# Designing a minibinder against a Microbacterium transferase

How can a small protein grip a surface that mixes greasy side chains with charged ones? This site on a Microbacterium transferase places isoleucines and aromatic rings beside acidic and basic residues, and burying a nonpolar patch can mean stripping water from a neighbouring charge. All structures and outcomes here are computed rather than measured, so they may be mistaken.

Target: MGKNYIDIENDQGETLRYRKHANGRGLIAHGAKVHASALVEAGAYVEPGVRVAEGAFIGKGVWIESGVIIGPGARIAPHAHVGPDAVIGGNAKIGIRCEIGAGAKVAPGSILPDDESVAAGKTLITDRRGLRHIA

Starting binder, 88 residues: MNKKNYKELIEFLKKRDPELAEKVERIWKKSDYDMPPSPLVTLERGGKERNFALSPLKIAKSKKDLKRFMKIFKREKKRGAKFSVEEL

Folding the sequences together gives this model.
Amino acid sequence: MGKNYIDIENDQGETLRYRKHANGRGLIAHGAKVHASALVEAGAYVEPGVRVAEGAFIGKGVWIESGVIIGPGARIAPHAHVGPDAVIGGNAKIGIRCEIGAGAKVAPGSILPDDESVAAGKTLITDRRGLRHIA
Amino acid sequence: MNKKNYKELIEFLKKRDPELAEKVERIWKKSDYDMPPSPLVTLERGGKERNFALSPLKIAKSKKDLKRFMKIFKREKKRGAKFSVEEL
């Protein structure tokens, strides 16, 4: 009897149901909404309540916690971690191993270099001159 | 990467189920980007399954999943549970 899902127990003792995304084989939790054109690579976890818009890229091993919103064309490089309820603006580029804190916001088009962080609740803005504003 | 949590889990498993520990280590040694894939550990007792993903990222960042898994593993092994692992 074949299953199209895997039930995995989390650190709160809840059992969450995941399915592999057709475009990339990453794990999409029941209750997440991921556009078919988005690429979600193997090893990534997209938790419940997440929304991933068209053309977005979620790299290998990325962990997207509950309630996150990923805008169109946003690119999240491998092994990044996006905390609960964060918002990643369209066409933003999040580098390898970046950490986006709970409730943090990355403005559209912003670039966060590899190994960088946005603290919980803070907003990253990168203007055309490459200057960053975190509030 | 915080390797202390990896070492703690492997030492814990080696003491209690060396064959499972070897399989978990083998899965973790695979990596395309220096980050291993997640072992999926299945606990079975009385016809019921529980699955735990030993995600490298989650384990490196927090002991919560690790501590919870170790407590359950110890308890359920005493109750006769069977454990298996596969690459997720």

Each step mutates the binder and is compared with the baseline, the best design so far.

## Step 1: Arg50→Lys

Arg50, on the binder's second strand, forms a salt bridge with target Glu9. With lysine, the modelled interaction gets weaker. Lys50 touches Glu9 without bridging, suggesting that arginine's reach and geometry matter beyond its charge.

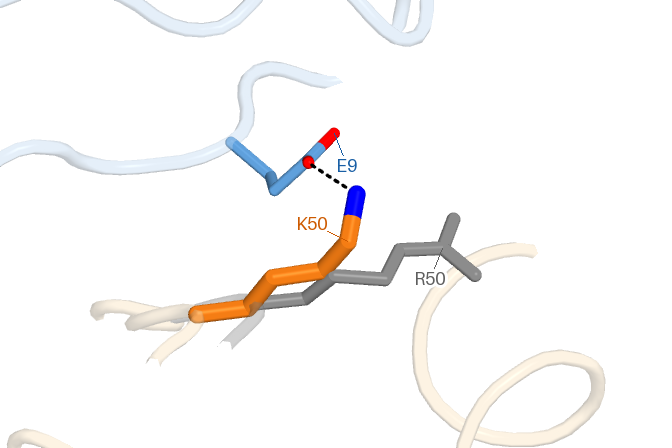
Arg50→Lys beside target Glu9, with the old side chain gray, the new one orange and the target blue. Throughout, dashed lines are the polar contacts of just the one model drawn; the text counts only contacts that most of the models share.

## Step 2: Lys58→Ala/Arg68→Tyr/Leu88→Asn

Lys58 pairs with target Glu47 and lies against Trp63. Arg68 bridges to target Glu9 and hydrogen-bonds to the Asn10 backbone, while Leu88 covers target Leu27 and Tyr45. The modelled interface deteriorates. Tyr68 and Asn88 hydrogen-bond to Glu9 and Tyr45 respectively, which perhaps cannot repay the lost charge pairs.

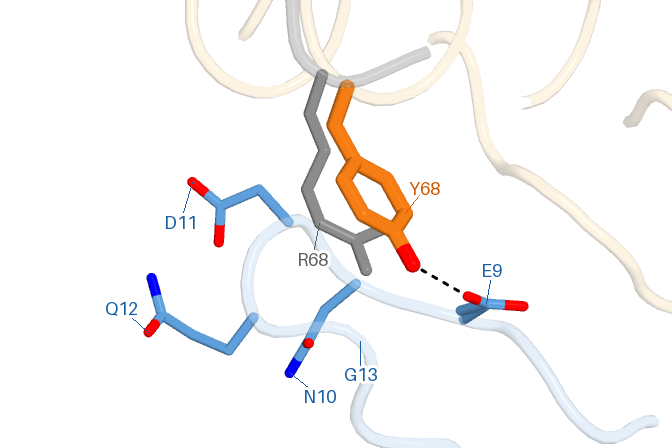
Arg68→Tyr beside target residues Glu9 through Gly13.

## Step 3: Lys61→Leu

Lys61, in the binder's third helix, rests on target His81 and pairs with Glu99. The variant is far less likely to bind, by the model, and has no reliable placement. Leucine cannot complement a carboxylate, so that salt bridge is probably important.

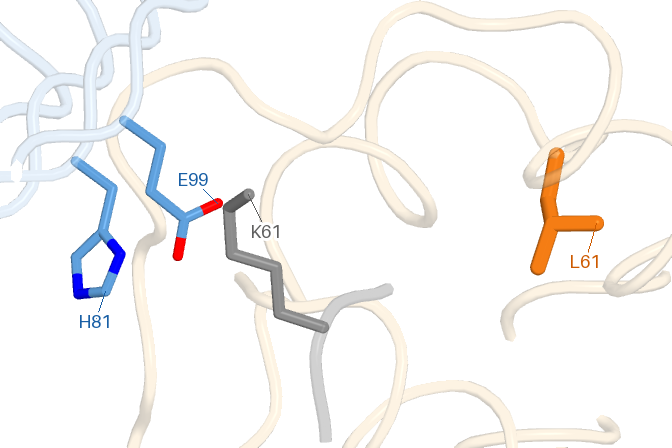
Lys61→Leu overlaid on the earlier pose, with target His81 and Glu99.

## Step 4: Tyr33→Lys/Leu40→Thr/Lys58→Tyr

Tyr33 touches target His79, Leu40 touches target Ile8, and Lys58 meets target Glu47 and Trp63. The result is far inferior by the score. Its docking is uncertain, and lost packing and lost charge are both plausible causes.

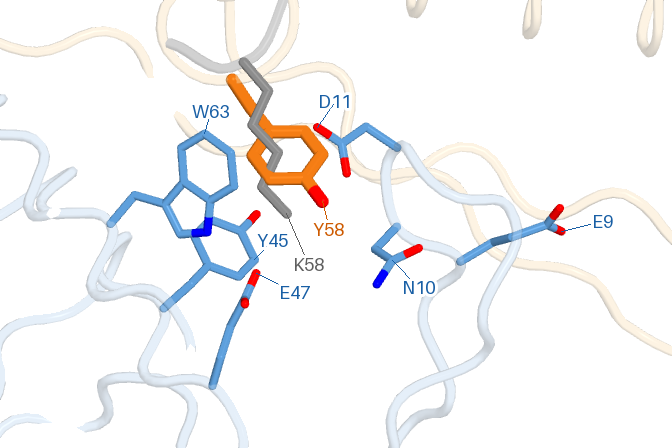
Lys58→Tyr with target Tyr45, Glu47, Trp63 and Glu9 through Asp11.

## Step 5: Arg50→Leu/Leu88→Ile

Arg50 pairs with target Glu9, and Leu88 sits on target Leu27 and Tyr45. The modelled interaction weakens. No dependable pose emerges; losing the Glu9 bridge would fit step 1, though Ile88 may contribute.

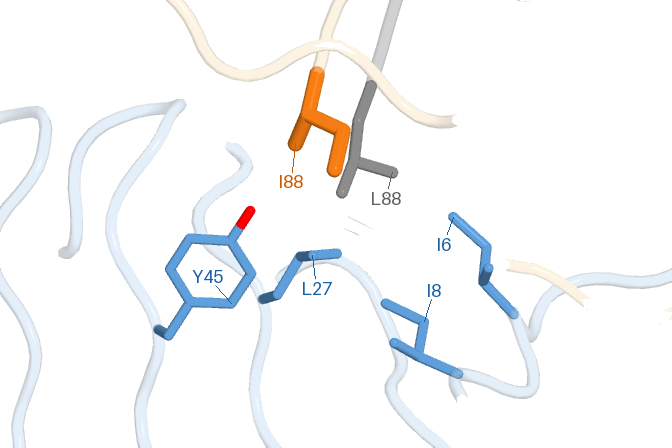
Leu88→Ile near target Ile6, Ile8, Leu27 and Tyr45.

## Step 6: Phe52→Met

Phe52 lies against target Glu9. Methionine makes the design less likely to bind, by the model. It only grazes target Ile8 and Glu9, so a broad, rigid ring seems to cover this spot better.

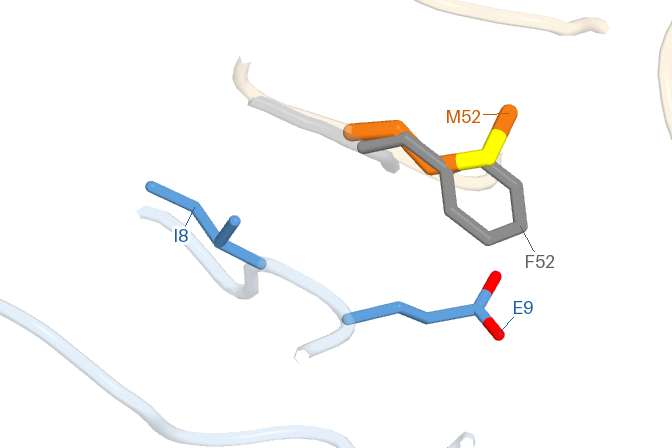
Phe52→Met beside target Ile8 and Glu9.

## Step 7: Ala53→Ile/Ser62→Asn

Ala53 contacts target Ile8 and Tyr45, while Ser62 has no consistent partner. The modelled interface improves, and this becomes the baseline. Ile53 meets the same residues with more hydrocarbon, a likely benefit, although Asn62, still without a partner, cannot be ruled out. Elsewhere, binder Asp34 and Met35 reach target Arg97, while Lys58 loses its bridge to target Glu47.

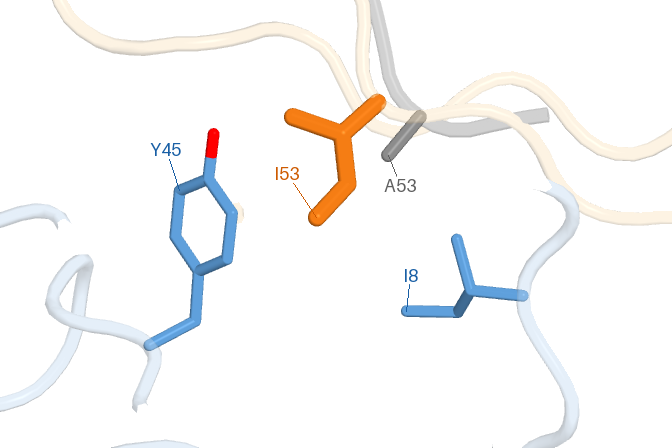
Ala53→Ile with target Ile8 and Tyr45.

## Step 8: Pro37→Ser/Leu57→Ala

Pro37 makes no lasting target contact, and Leu57 now just brushes target His79 and His81. The modelled interaction gets much weaker. Neither replacement holds the target, and binder Asp32, Tyr33 and Asp34 lose contacts with target Lys60, His79 and Arg97, hinting that their loop shifts.

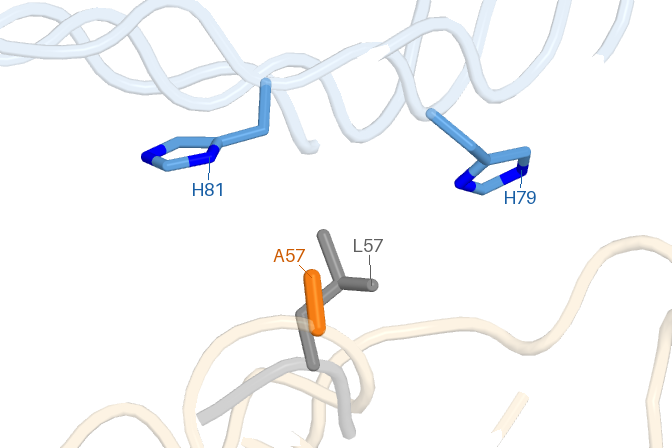
Leu57→Ala near target His79 and His81.

## Step 9: Pro37→Ser

Here the noncontacting Pro37 changes alone. The design is inferior by the score. Ser37 also stays clear of the target, so proline may work by stiffening the loop. The milder decline suggests that Leu57→Ala added to the damage in step 8.

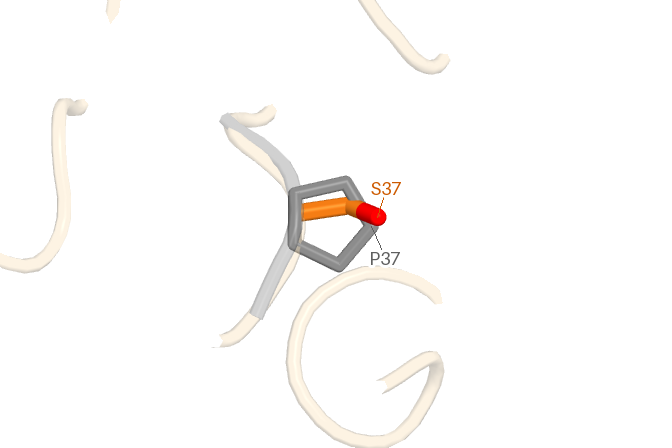
Pro37→Ser, with no target residue close enough to draw.

## Step 10: Arg68→Met/Leu88→Ala

Arg68 bonds to target Glu9 and the Asn10 backbone; Leu88 touches target Leu27, Gly43 and Tyr45. The modelled interface deteriorates. Met68 rests on Asn10 and Asp11 without polar bonds, and Ala88 scarcely reaches Gly43. Either loss could be responsible.

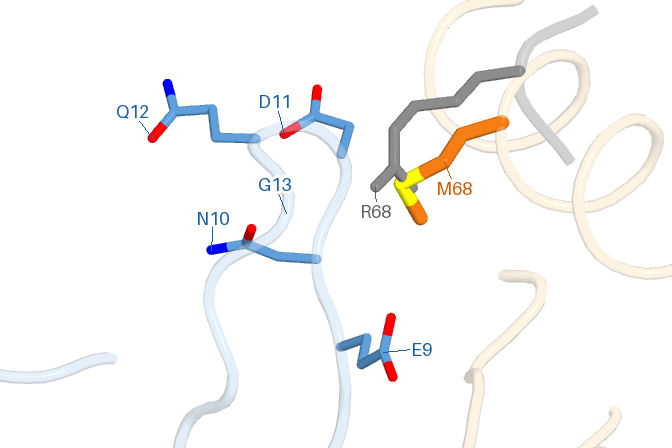
Arg68→Met beside target residues Glu9 through Gly13.

## Step 11: Asp34→Ser/Asp65→Glu/Arg68→Val

Asp34 touches target Arg97, Asp65 sits near the like-charged target Asp11, and Arg68 holds target Glu9 and Asn10. By the model, binding becomes far less likely. Ser34 and Val68 make only glancing contact, while Glu65 remains beside Asp11. Keeping that repulsion while removing a nearby positive charge is a plausible cause.

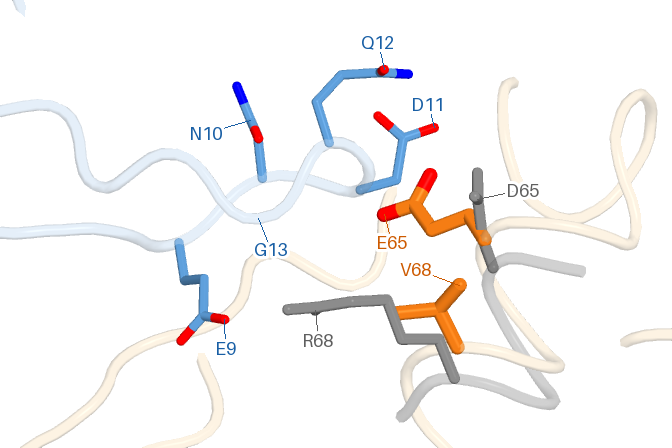
Arg68→Val and Asp65→Glu beside target residues Glu9 through Gly13.

## Step 12: Tyr33→Trp/Phe52→Arg/Ile53→Val

Tyr33 nestles among target Lys60, Pro78, His79 and Ile96, with a backbone hydrogen bond to Arg97. Phe52 covers target Glu9, and Ile53 covers target Ile8 and Tyr45. The modelled interaction becomes much weaker. The model cannot place this variant with confidence, so the cause stays unresolved.

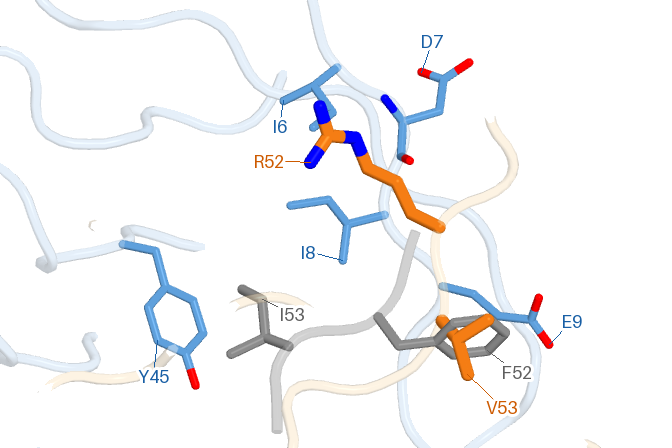
Phe52→Arg and Ile53→Val overlaid on the earlier pose, with target Ile6 through Glu9 and Tyr45.

## Step 13: Pro39→Leu

Pro39, on the binder's first strand, has no regular target contact. The variant is superior by the score and becomes the baseline. Leu39 has no partner either, and binder Asp34 leaves target Arg97, so contacts do not explain the gain. Leucine may simply suit a strand better than proline.

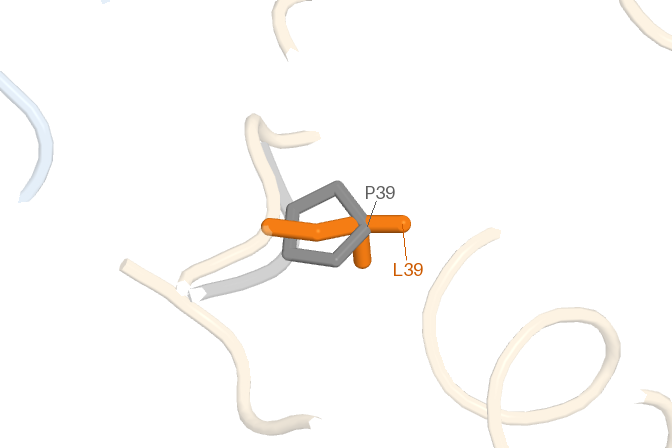
Pro39→Leu, with no target residue near enough to show.

## Step 14: Asn51→Phe/Ile53→Leu/Leu57→Phe

Asn51 touches target Ile6 and Ile8 and hydrogen-bonds to the Asp7 and Glu9 backbones. Ile53 covers target Ile8 and Tyr45; Leu57 skims target His79, Ala80 and His81. The modelled interface is about as good as before, and the baseline stays. Phe57 settles against those last residues and target Trp63, but Phe51 drops the Asp7 bond and Leu53 loses Ile8, so gains and losses may cancel.

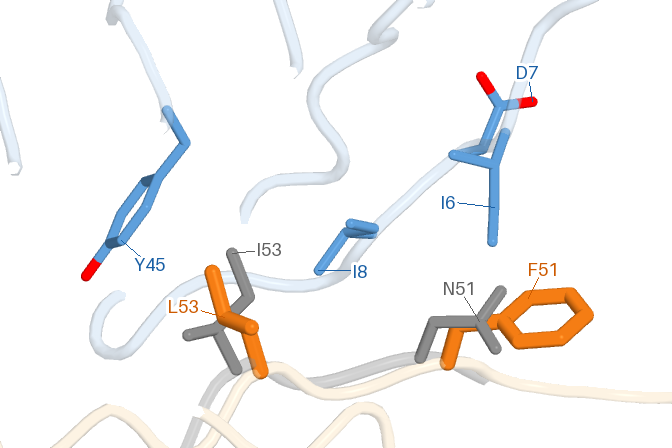
Asn51→Phe and Ile53→Leu with target Ile6, Asp7, Ile8 and Tyr45.

## Step 15: Asn2→Ser/Ser38→Pro/Asp65→Gly

Neither Asn2 nor Ser38 has a stable partner in the baseline, while Asp65 neighbours target Asp11. The modelled interaction gets stronger, and these mutations are kept. Ser2 makes no steady contact, Pro38 rests on target Gly61, and Gly65 removes the like-charge pairing. Binder Ser55 and Leu57 also engage target Tyr45 and Trp63. Reduced repulsion and a firmer loop could both help.

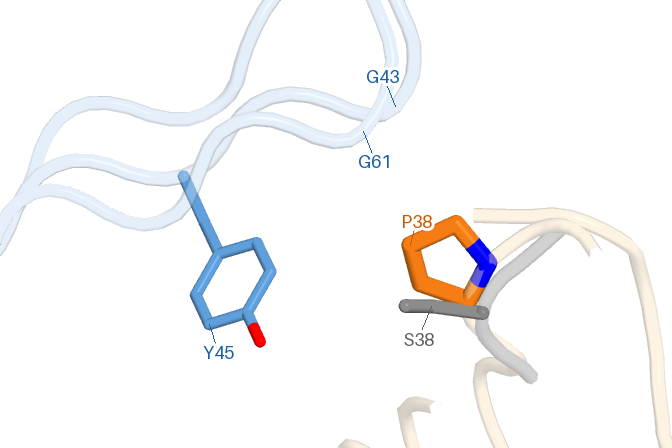
Ser38→Pro near target Gly43, Tyr45 and Gly61.

## Step 16: Tyr33→Phe/Ile53→Val/Leu88→Arg

Tyr33 engages target Pro78, His79, Ile96 and Arg97. Ile53 lies on target Ile8 and Tyr45, and Leu88 on target Leu27, Gly43 and Tyr45. The design is far inferior by the score. Val53 keeps its partners, but Phe33 touches only target Lys60 and Arg88 only Leu27. Thinner packing in both places probably contributes.

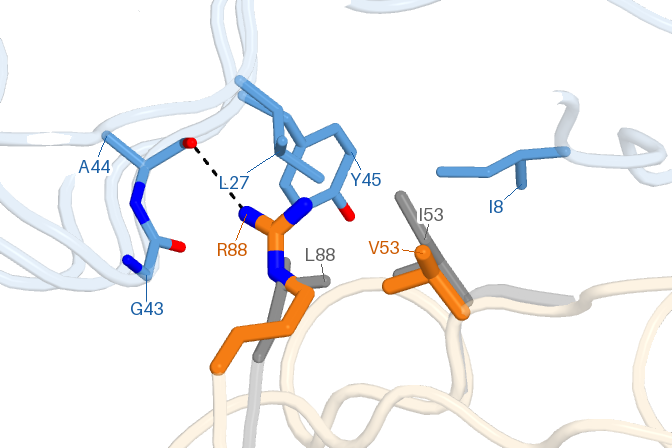
Leu88→Arg and Ile53→Val with target Ile8, Leu27, Gly43, Ala44 and Tyr45.

## Step 17: Leu57→Phe/Leu88→Gly

Leu57 now contacts target Trp63 and His81, and Leu88 covers target Leu27, Gly43 and Tyr45. The modelled interface deteriorates. Phe57 adds target Glu99, but Gly88 gives up Leu27 and Tyr45, and binder Asp32 and Tyr33 lose contacts. Phe57 appeared in the neutral step 14, which casts suspicion on Gly88 without proving it.

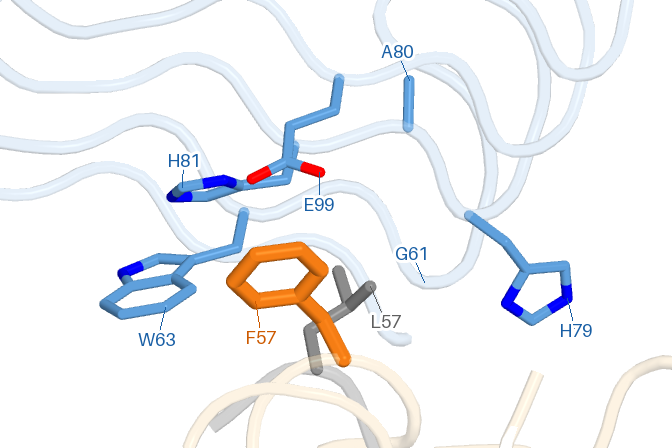
Leu57→Phe with target Gly61, Trp63, His79, Ala80, His81 and Glu99.

## The resulting design

The best design comes from step 15 and carries Asn2→Ser/Ser38→Pro/Pro39→Leu/Ala53→Ile/Ser62→Asn/Asp65→Gly. By the model, it is far more likely to bind than the start, and its interface is confidently predicted.

Final binder: MSKKNYKELIEFLKKRDPELAEKVERIWKKSDYDMPPPLLVTLERGGKERNFILSPLKIAKNKKGLKRFMKIFKREKKRGAKFSVEEL

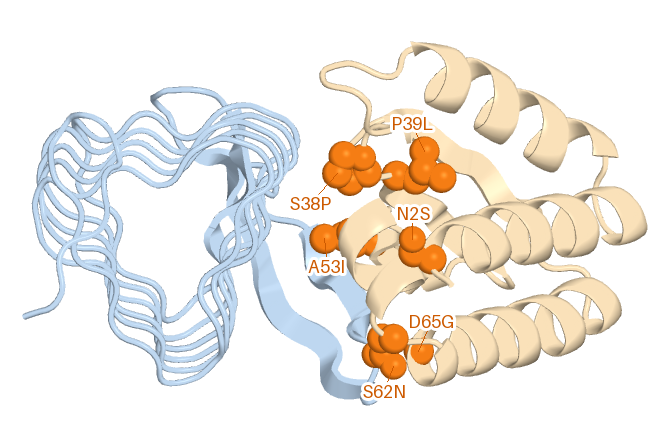
The final complex, with the target pale blue, the binder pale orange and mutated side chains as orange spheres.

## What this target wants

The predictions favor nonpolar cover for target Ile6, Ile8, Leu27 and Tyr45, supplied by binder Leu40, Ile53 and Leu88, with Leu57 against target Trp63 and His81. They also favor binder Tyr33 beside target Pro78, His79 and Ile96. Most of this evidence comes from combined mutations.

Around that packing, the model prefers complementary charges: binder Arg50 and Arg68 for target Glu9, Lys61 for target Glu99, and Asp32 for target Lys60. Binder Asn51 supplies hydrogen bonds to the target's strand backbone. Single mutations give the clearest support to Arg50, Lys61 and the Phe52 ring, and, away from direct contact, to Pro37 and Leu39.

The predictions argue against removing the positive charges facing target Glu9 and Glu99 or trimming the nonpolar side chains. More tentatively, they argue against leaving an acid beside target Asp11.